Researcher: What is the target?

Modeller: It is the FAD assembly factor SdhE from Ruminobacter, or possibly one domain of it. The site is mostly helical, with exposed nonpolar side chains bordered by charged ones.

Researcher: The target sequence is: MKTESQWDSLKWKSRRGMKELDLMLEPYVNDYLPQASDQEFDEYNTFLDCTDLELVRYLLRRQTPVDPLVVKVVNSIIAYHEKILKENIG

The starting design, a 91-residue minibinder, is: SYDVYFEKIDEIREALRTQEFTLVELYPIWLEMGNVLLDFVDAIERAIEEAEEAGDDEEVERLEEIMERFEKAYAEASDALAAAYEKAKAQ

The two are predicted to dock like this:
């Protein structure tokens, strides 16, 4: 059970200043993550400890994270976006 | 040289500013922009490391200036992408 303050903090942390990262992260945080478990919330919060360049490398699959928890989150974000794009092509 | 990275990112920026795109079309553009960035960063960070190992302070300064200029160019393309996404979402 995450509080409003925890959600506000996570949304703030998700805004990286690289606008293309924000475009990938904001829909995930706003549209997917509220339906996800508290565990997924905590895992995503940990993923955000990576640097902006690390996040870009991971999301473009140019580098595989060492931490399998980070791998899980990266896969979840990519899967979310691919699903949304597929649904909007139709 | 690093001119190819500037040319690619400027071309992407101009396309984003002058054409209309759907969300489907913007996703591969996002991927291309990220790959241009990472190719540039990989090349220039390697060059900076080599210049530092050689003790070539003038080359380090030159490369850091190039990196700063690219970061500005990339930020402009990133802003254009964000604007194109907002426009596409309003459709």

How does it meet the target?

Modeller: Its second helix runs from the target's Leu85 and Ile89 across Met24 and Leu60 to Arg57 and Arg62. Its third helix covers the target's Lys19, Glu20 and Leu23. All structures and binding outcomes here, however plausible, are computed rather than measured.

Researcher: What does alanine in place of the binder's Leu38 do?

Modeller: It makes a far poorer predicted binder. Leu38 lies in the second helix against the target's Val56, Arg57, Leu60 and Arg62, and with alanine no reliable complex emerges. A methyl group is probably too small to fill that space.

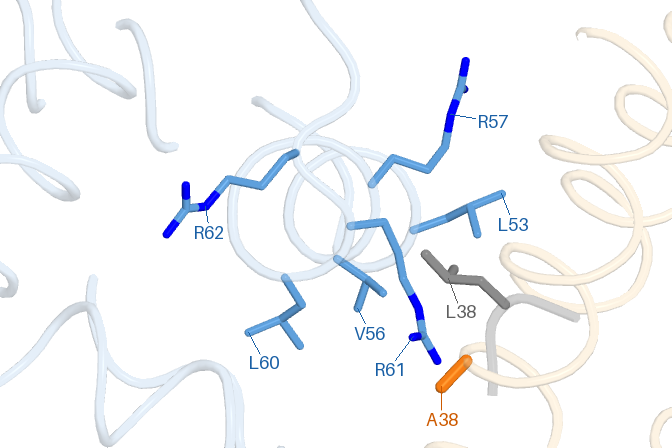
Alanine in place of Leu38 near the target's Val56, Arg57, Leu60 and Arg62, with the old side chain gray, the new one orange and target residues blue. These views use one predicted model apiece and draw its polar contacts as dashes; the text counts only contacts that most of the models share.

Researcher: And isoleucine in place of Trp30, on the same helix?

Modeller: Predicted binding is about level, so the starting design remains the running best. Tryptophan hydrogen-bonds to the backbone of the target's Glu20 and touches Glu20, Met24 and Leu60. Isoleucine gives up the bond and Leu60 but reaches the target's Leu23, which may compensate.

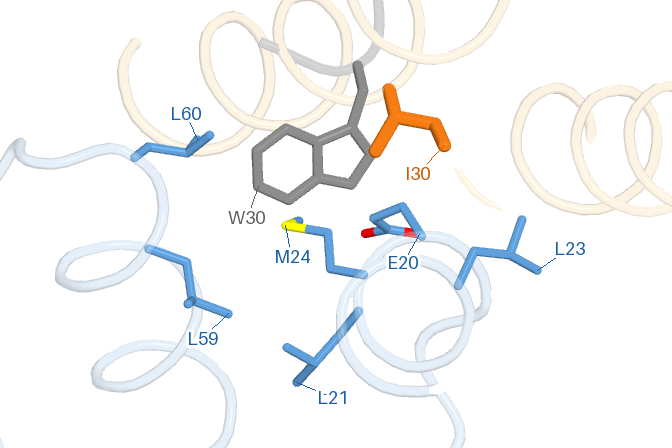
Isoleucine in place of Trp30, near the target's Glu20, Leu23, Met24 and Leu60.

Researcher: Suppose that substitution comes with isoleucine in place of Val4?

Modeller: The design is about as likely to bind, by the model, and neither change is kept. Position 4, in the first helix, makes no lasting target contact with either side chain. Ile30 again rests against the target's Glu20, Leu23 and Met24.

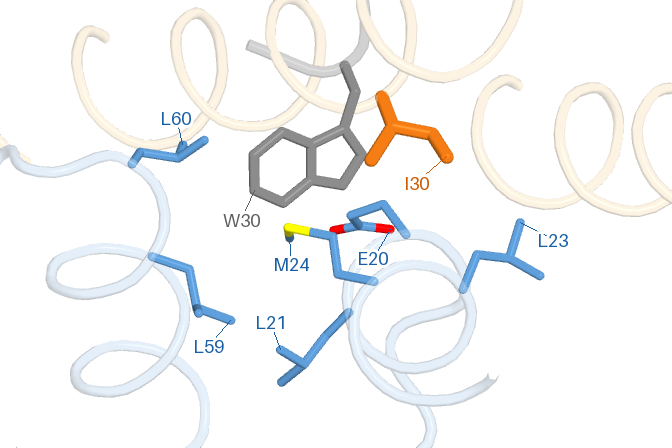
Isoleucine in place of Trp30 in this pair, near the target's Glu20, Leu23 and Met24.

Researcher: What about arginine in place of Asp39?

Modeller: The design is much less likely to bind, by the model. Asp39, in the second helix, forms a salt bridge with the target's Arg62, and the variant has no dependable placement. Setting two positive charges together presumably turns attraction into repulsion.

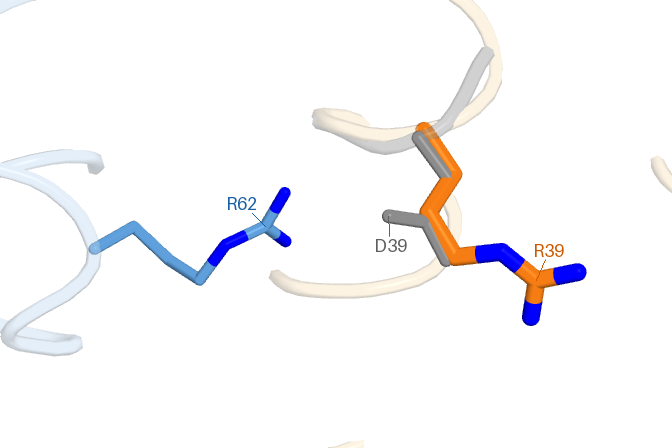
Arginine in place of Asp39, with the target's Arg62.

Researcher: How does asparagine in place of Trp30 fare?

Modeller: It is a poorer predicted binder. Asparagine keeps the hydrogen bond to the target's Glu20 backbone but loses Met24 and Leu60. Since isoleucine holds level without that bond, nonpolar bulk seems to matter more here.

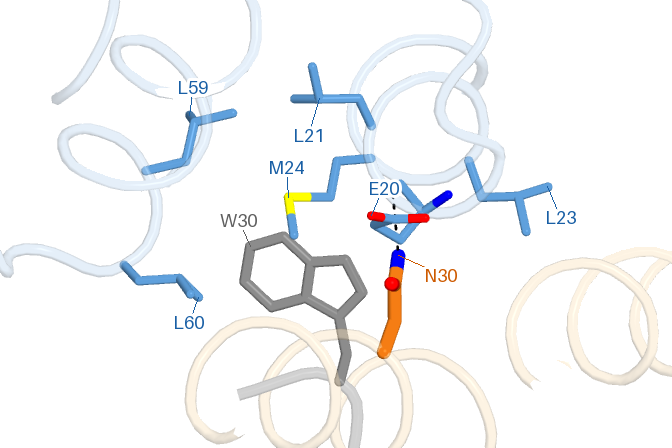
Asparagine in place of Trp30, near the target's Glu20, Met24 and Leu60.

Researcher: And aspartate in place of Tyr27?

Modeller: This is a better predicted binder and becomes the running best. Tyrosine, in the second helix, leans on the target's Met24, His81 and Leu85. Aspartate leaves Met24, stays against Leu85 and hydrogen-bonds to His81. A short acceptor may suit that histidine better than a bulky ring does.

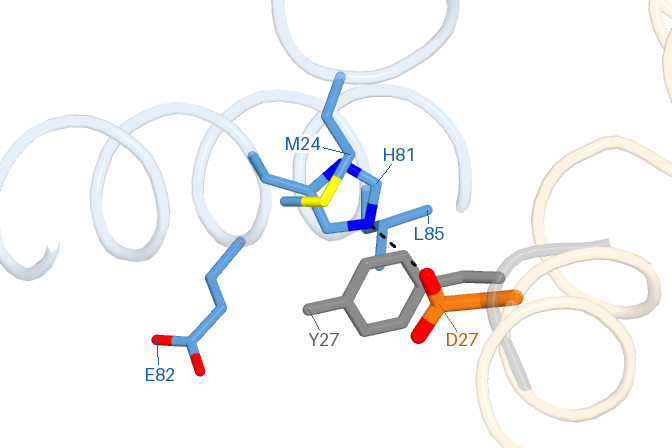
Aspartate in place of Tyr27, near the target's Met24, His81 and Leu85.

Researcher: What happens with serine in place of the binder's Leu23?

Modeller: By the model, the design is less likely to bind. In the running best, this second-helix leucine touches the target's Asn88. Serine makes no lasting contact, probably because it is too short.

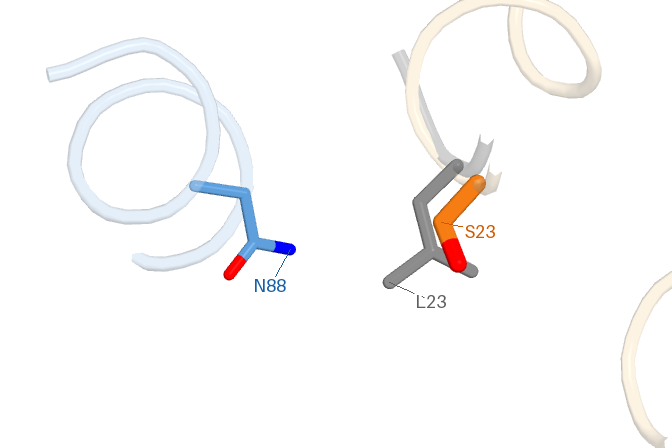
Serine in place of the binder's Leu23, with the target's Asn88.

Researcher: And asparagine in place of Ser78, in the third helix?

Modeller: The result is a poorer predicted binder. Both side chains hydrogen-bond to the target's Glu20 and the backbone of Lys19. The binder's Leu81 loses touch with Glu20, so the larger amide may crowd the site, though the contacts give little explanation.

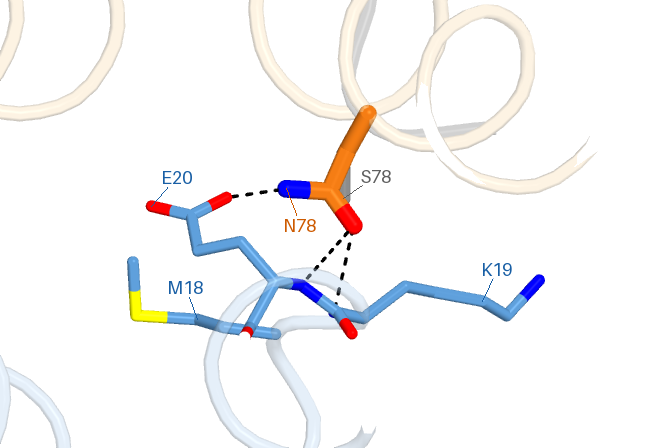
Asparagine in place of Ser78, near the target's Met18, Lys19 and Glu20.

Researcher: What about aspartate in place of Ala75 together with valine in place of Ala82?

Modeller: That design is more likely to bind, by the model, and both substitutions enter the running best. Both lie in the third helix. Position 75 has no lasting target contact before or after, while valine offers the target's Lys19 more nonpolar surface than alanine does. Elsewhere, the binder's Val24 gains contact with the target's Asn88. Neither substitution is tried alone, so the credit cannot be assigned.

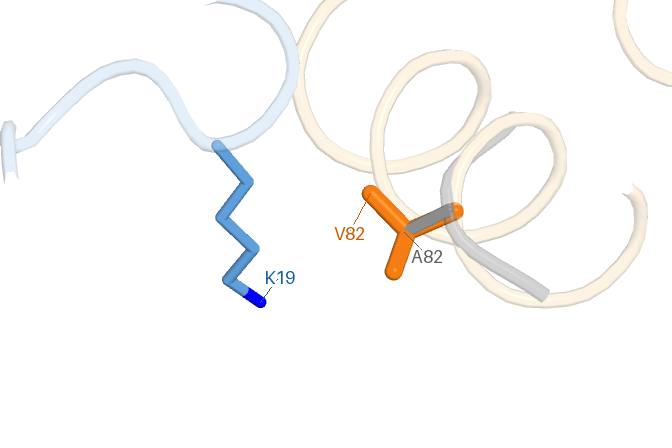
Valine in place of Ala82, with the target's Lys19.

Researcher: How does valine in place of Asp39 do?

Modeller: It gives a much poorer predicted binder. The salt bridge to the target's Arg62 disappears, as does the one from the binder's Asp42 to that arginine. With neutral and positive replacements both faring badly, the negative charge itself appears important.

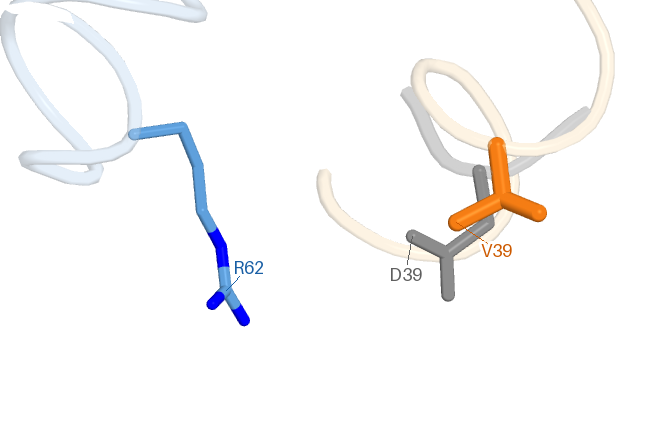
Valine in place of Asp39, with the target's Arg62.

Researcher: And isoleucine in place of Leu38?

Modeller: The predicted chance of binding hardly moves, and leucine stays. Isoleucine keeps the contacts with the target's Val56, Arg57 and Arg62 and adds Leu60, while the binder's Asp42 loses its bridge to Arg62. Taken with the alanine trial, this suggests that size matters more than branching.

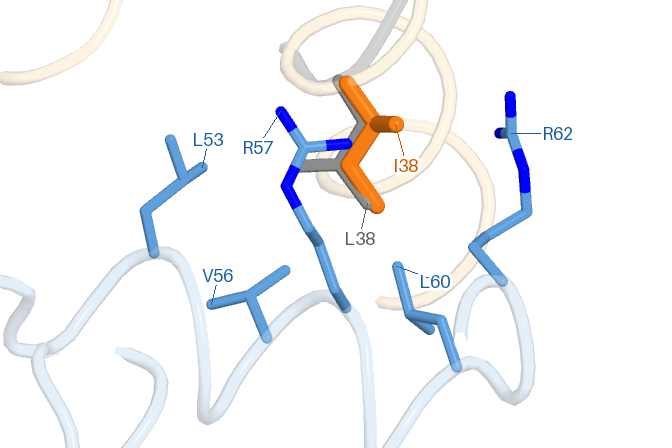
Isoleucine in place of Leu38, near the target's Val56, Arg57, Leu60 and Arg62.

Researcher: What if tyrosine goes back in place of Asp27?

Modeller: The design becomes far less likely to bind, by the model. The ring regains the target's Met24 and keeps Leu85, but the hydrogen bond to His81 is gone. That supports the inference that this polar contact is worth more than extra packing.

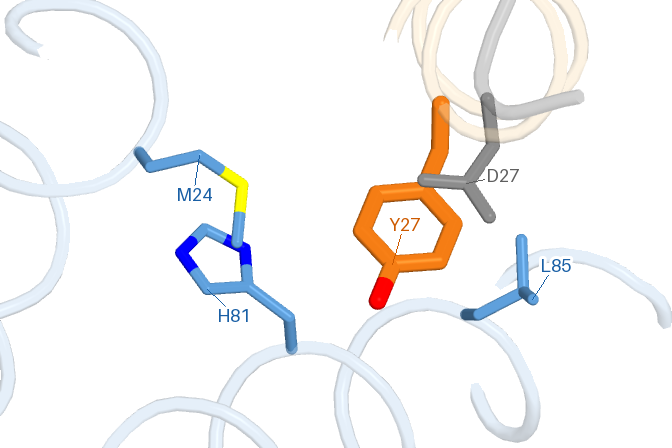
Tyrosine in place of Asp27, near the target's Met24, His81 and Leu85.

Researcher: What about asparagine in place of Trp30 with histidine in place of Tyr74?

Modeller: Together they make a far poorer predicted binder. Asn30 keeps the backbone bond to the target's Glu20 and touches its Leu23, but loses Met24 and Leu60. His74, in the third helix, still hydrogen-bonds to Glu20 without lying against it as tyrosine does. Both losses of packing may contribute, but the histidine's share is not isolated.

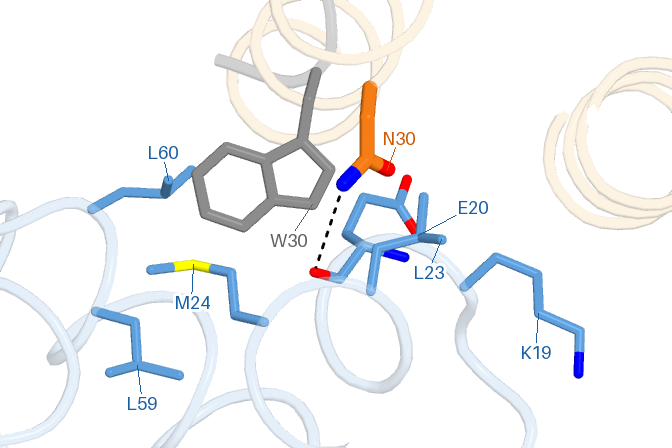
Asparagine in place of Trp30 in this pair, near the target's Glu20, Leu23, Met24 and Leu60.

Researcher: And alanine in place of Glu58?

Modeller: It is neither a clearly better nor a clearly poorer predicted binder, and is not kept. This third-helix position is away from the target with either side chain, which fits the lack of effect.

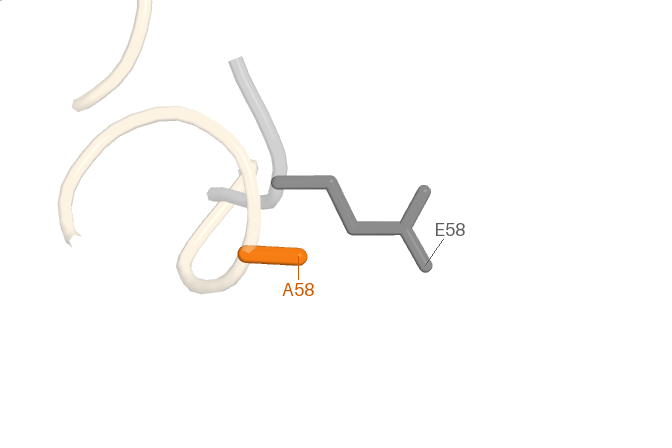
Alanine in place of Glu58, with no target residue close enough to be drawn.

Researcher: How about serine in place of Asp27 and glutamine in place of Ser78?

Modeller: By the model, that design is much less likely to bind. The original residues hydrogen-bond to the target's His81 and Glu20 respectively, and the variant yields no trustworthy complex to inspect. Serine might fall short, or glutamine might crowd its neighbours, but this trial cannot separate the two.

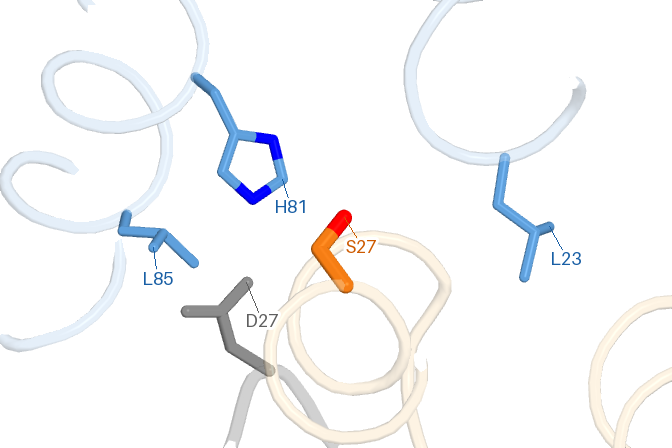
Serine in place of Asp27, near the target's Leu23, His81 and Leu85.

Researcher: What does lysine in place of Leu31 do?

Modeller: It makes a better predicted binder and is carried into the running best. Both side chains reach from the second helix to the target's Leu60, and lysine's hydrocarbon stem can plausibly stand in for leucine. The contacts do not explain the gain, since the binder's Trp30 even loses its bond to the target's Glu20 backbone.

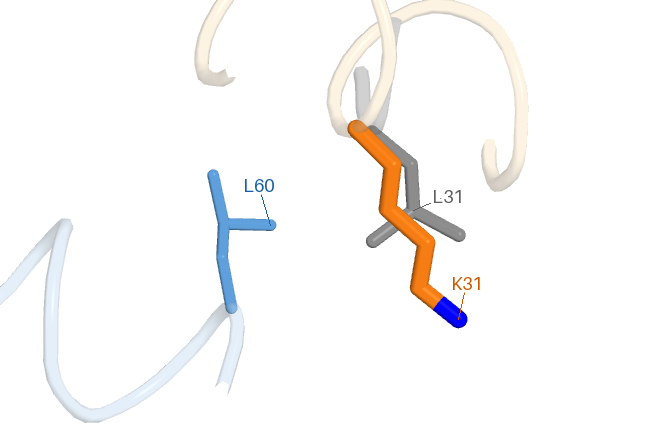
Lysine in place of Leu31, with the target's Leu60.

Researcher: And histidine in place of Met33?

Modeller: The design is more likely to bind, by the model, and becomes the running best. Methionine, in the second helix, has no lasting target contact, whereas histidine settles against the target's Glu20. The binder's Trp30 recovers its backbone bond there, and its Val24 again meets the target's Asn88. A polar ring may be a better neighbour for the glutamate.

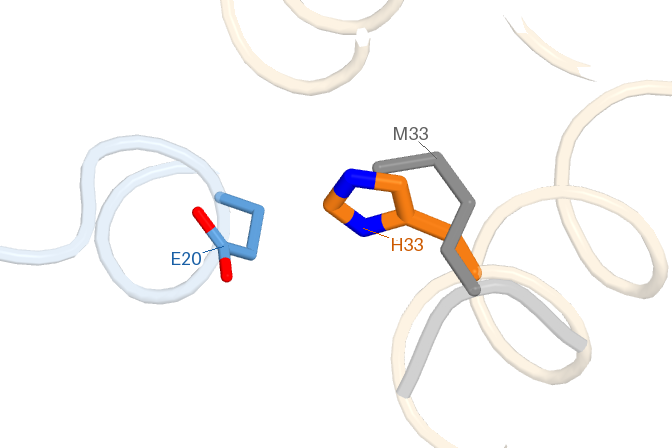
Histidine in place of Met33, with the target's Glu20.

Researcher: What about isoleucine in place of Asp27?

Modeller: That is a poorer predicted binder, so aspartate stays. Isoleucine cannot hydrogen-bond to the target's His81, and it also loses Leu85. The binder's Val24 picks up Leu85, apparently without making up the difference.

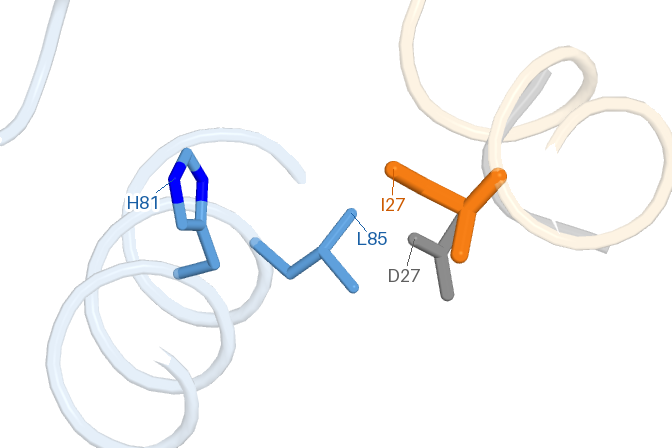
Isoleucine in place of Asp27, near the target's His81 and Leu85.

Researcher: Which design is best overall?

Modeller: The one carrying Asp27, Lys31, His33, Asp75 and Val82. It is a far better predicted binder than the start, with a confidently modelled interface.

Its sequence is: SYDVYFEKIDEIREALRTQEFTLVELDPIWKEHGNVLLDFVDAIERAIEEAEEAGDDEEVERLEEIMERFEKAYDEASDALVAAYEKAKAQ

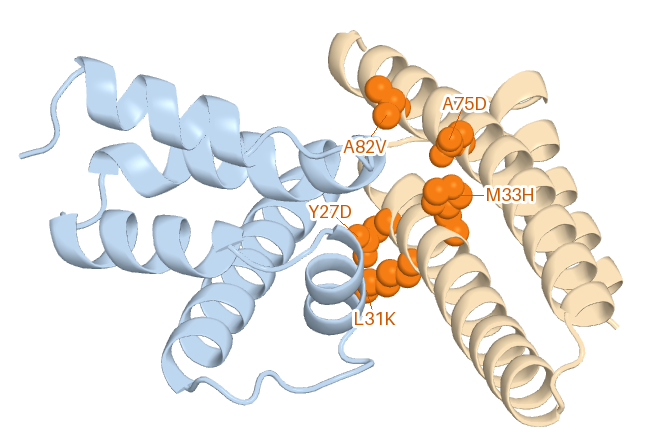
The whole final complex, with the target pale blue, the binder pale orange and side chains that differ from the start as orange spheres.

Researcher: So what does this target want from a binder?

Modeller: The predictions favor a second helix that pairs well-placed acids with nonpolar bulk. Binder position 27 prefers aspartate facing the target's His81, and position 39 prefers it facing Arg62, with the binder's Asp42 also bridging to Arg57 and Arg62. Position 38 takes leucine or isoleucine, position 30 tryptophan or isoleucine, and position 23 does better with leucine than serine.

They also favor lysine at 31 beside the target's Leu60, histidine at 33 and serine at 78 beside its Glu20, and Asp75 with Val82 as a pair. They weigh against shrinking position 38, removing the charge at 39, tyrosine or isoleucine at 27, and asparagine at 30 or 78.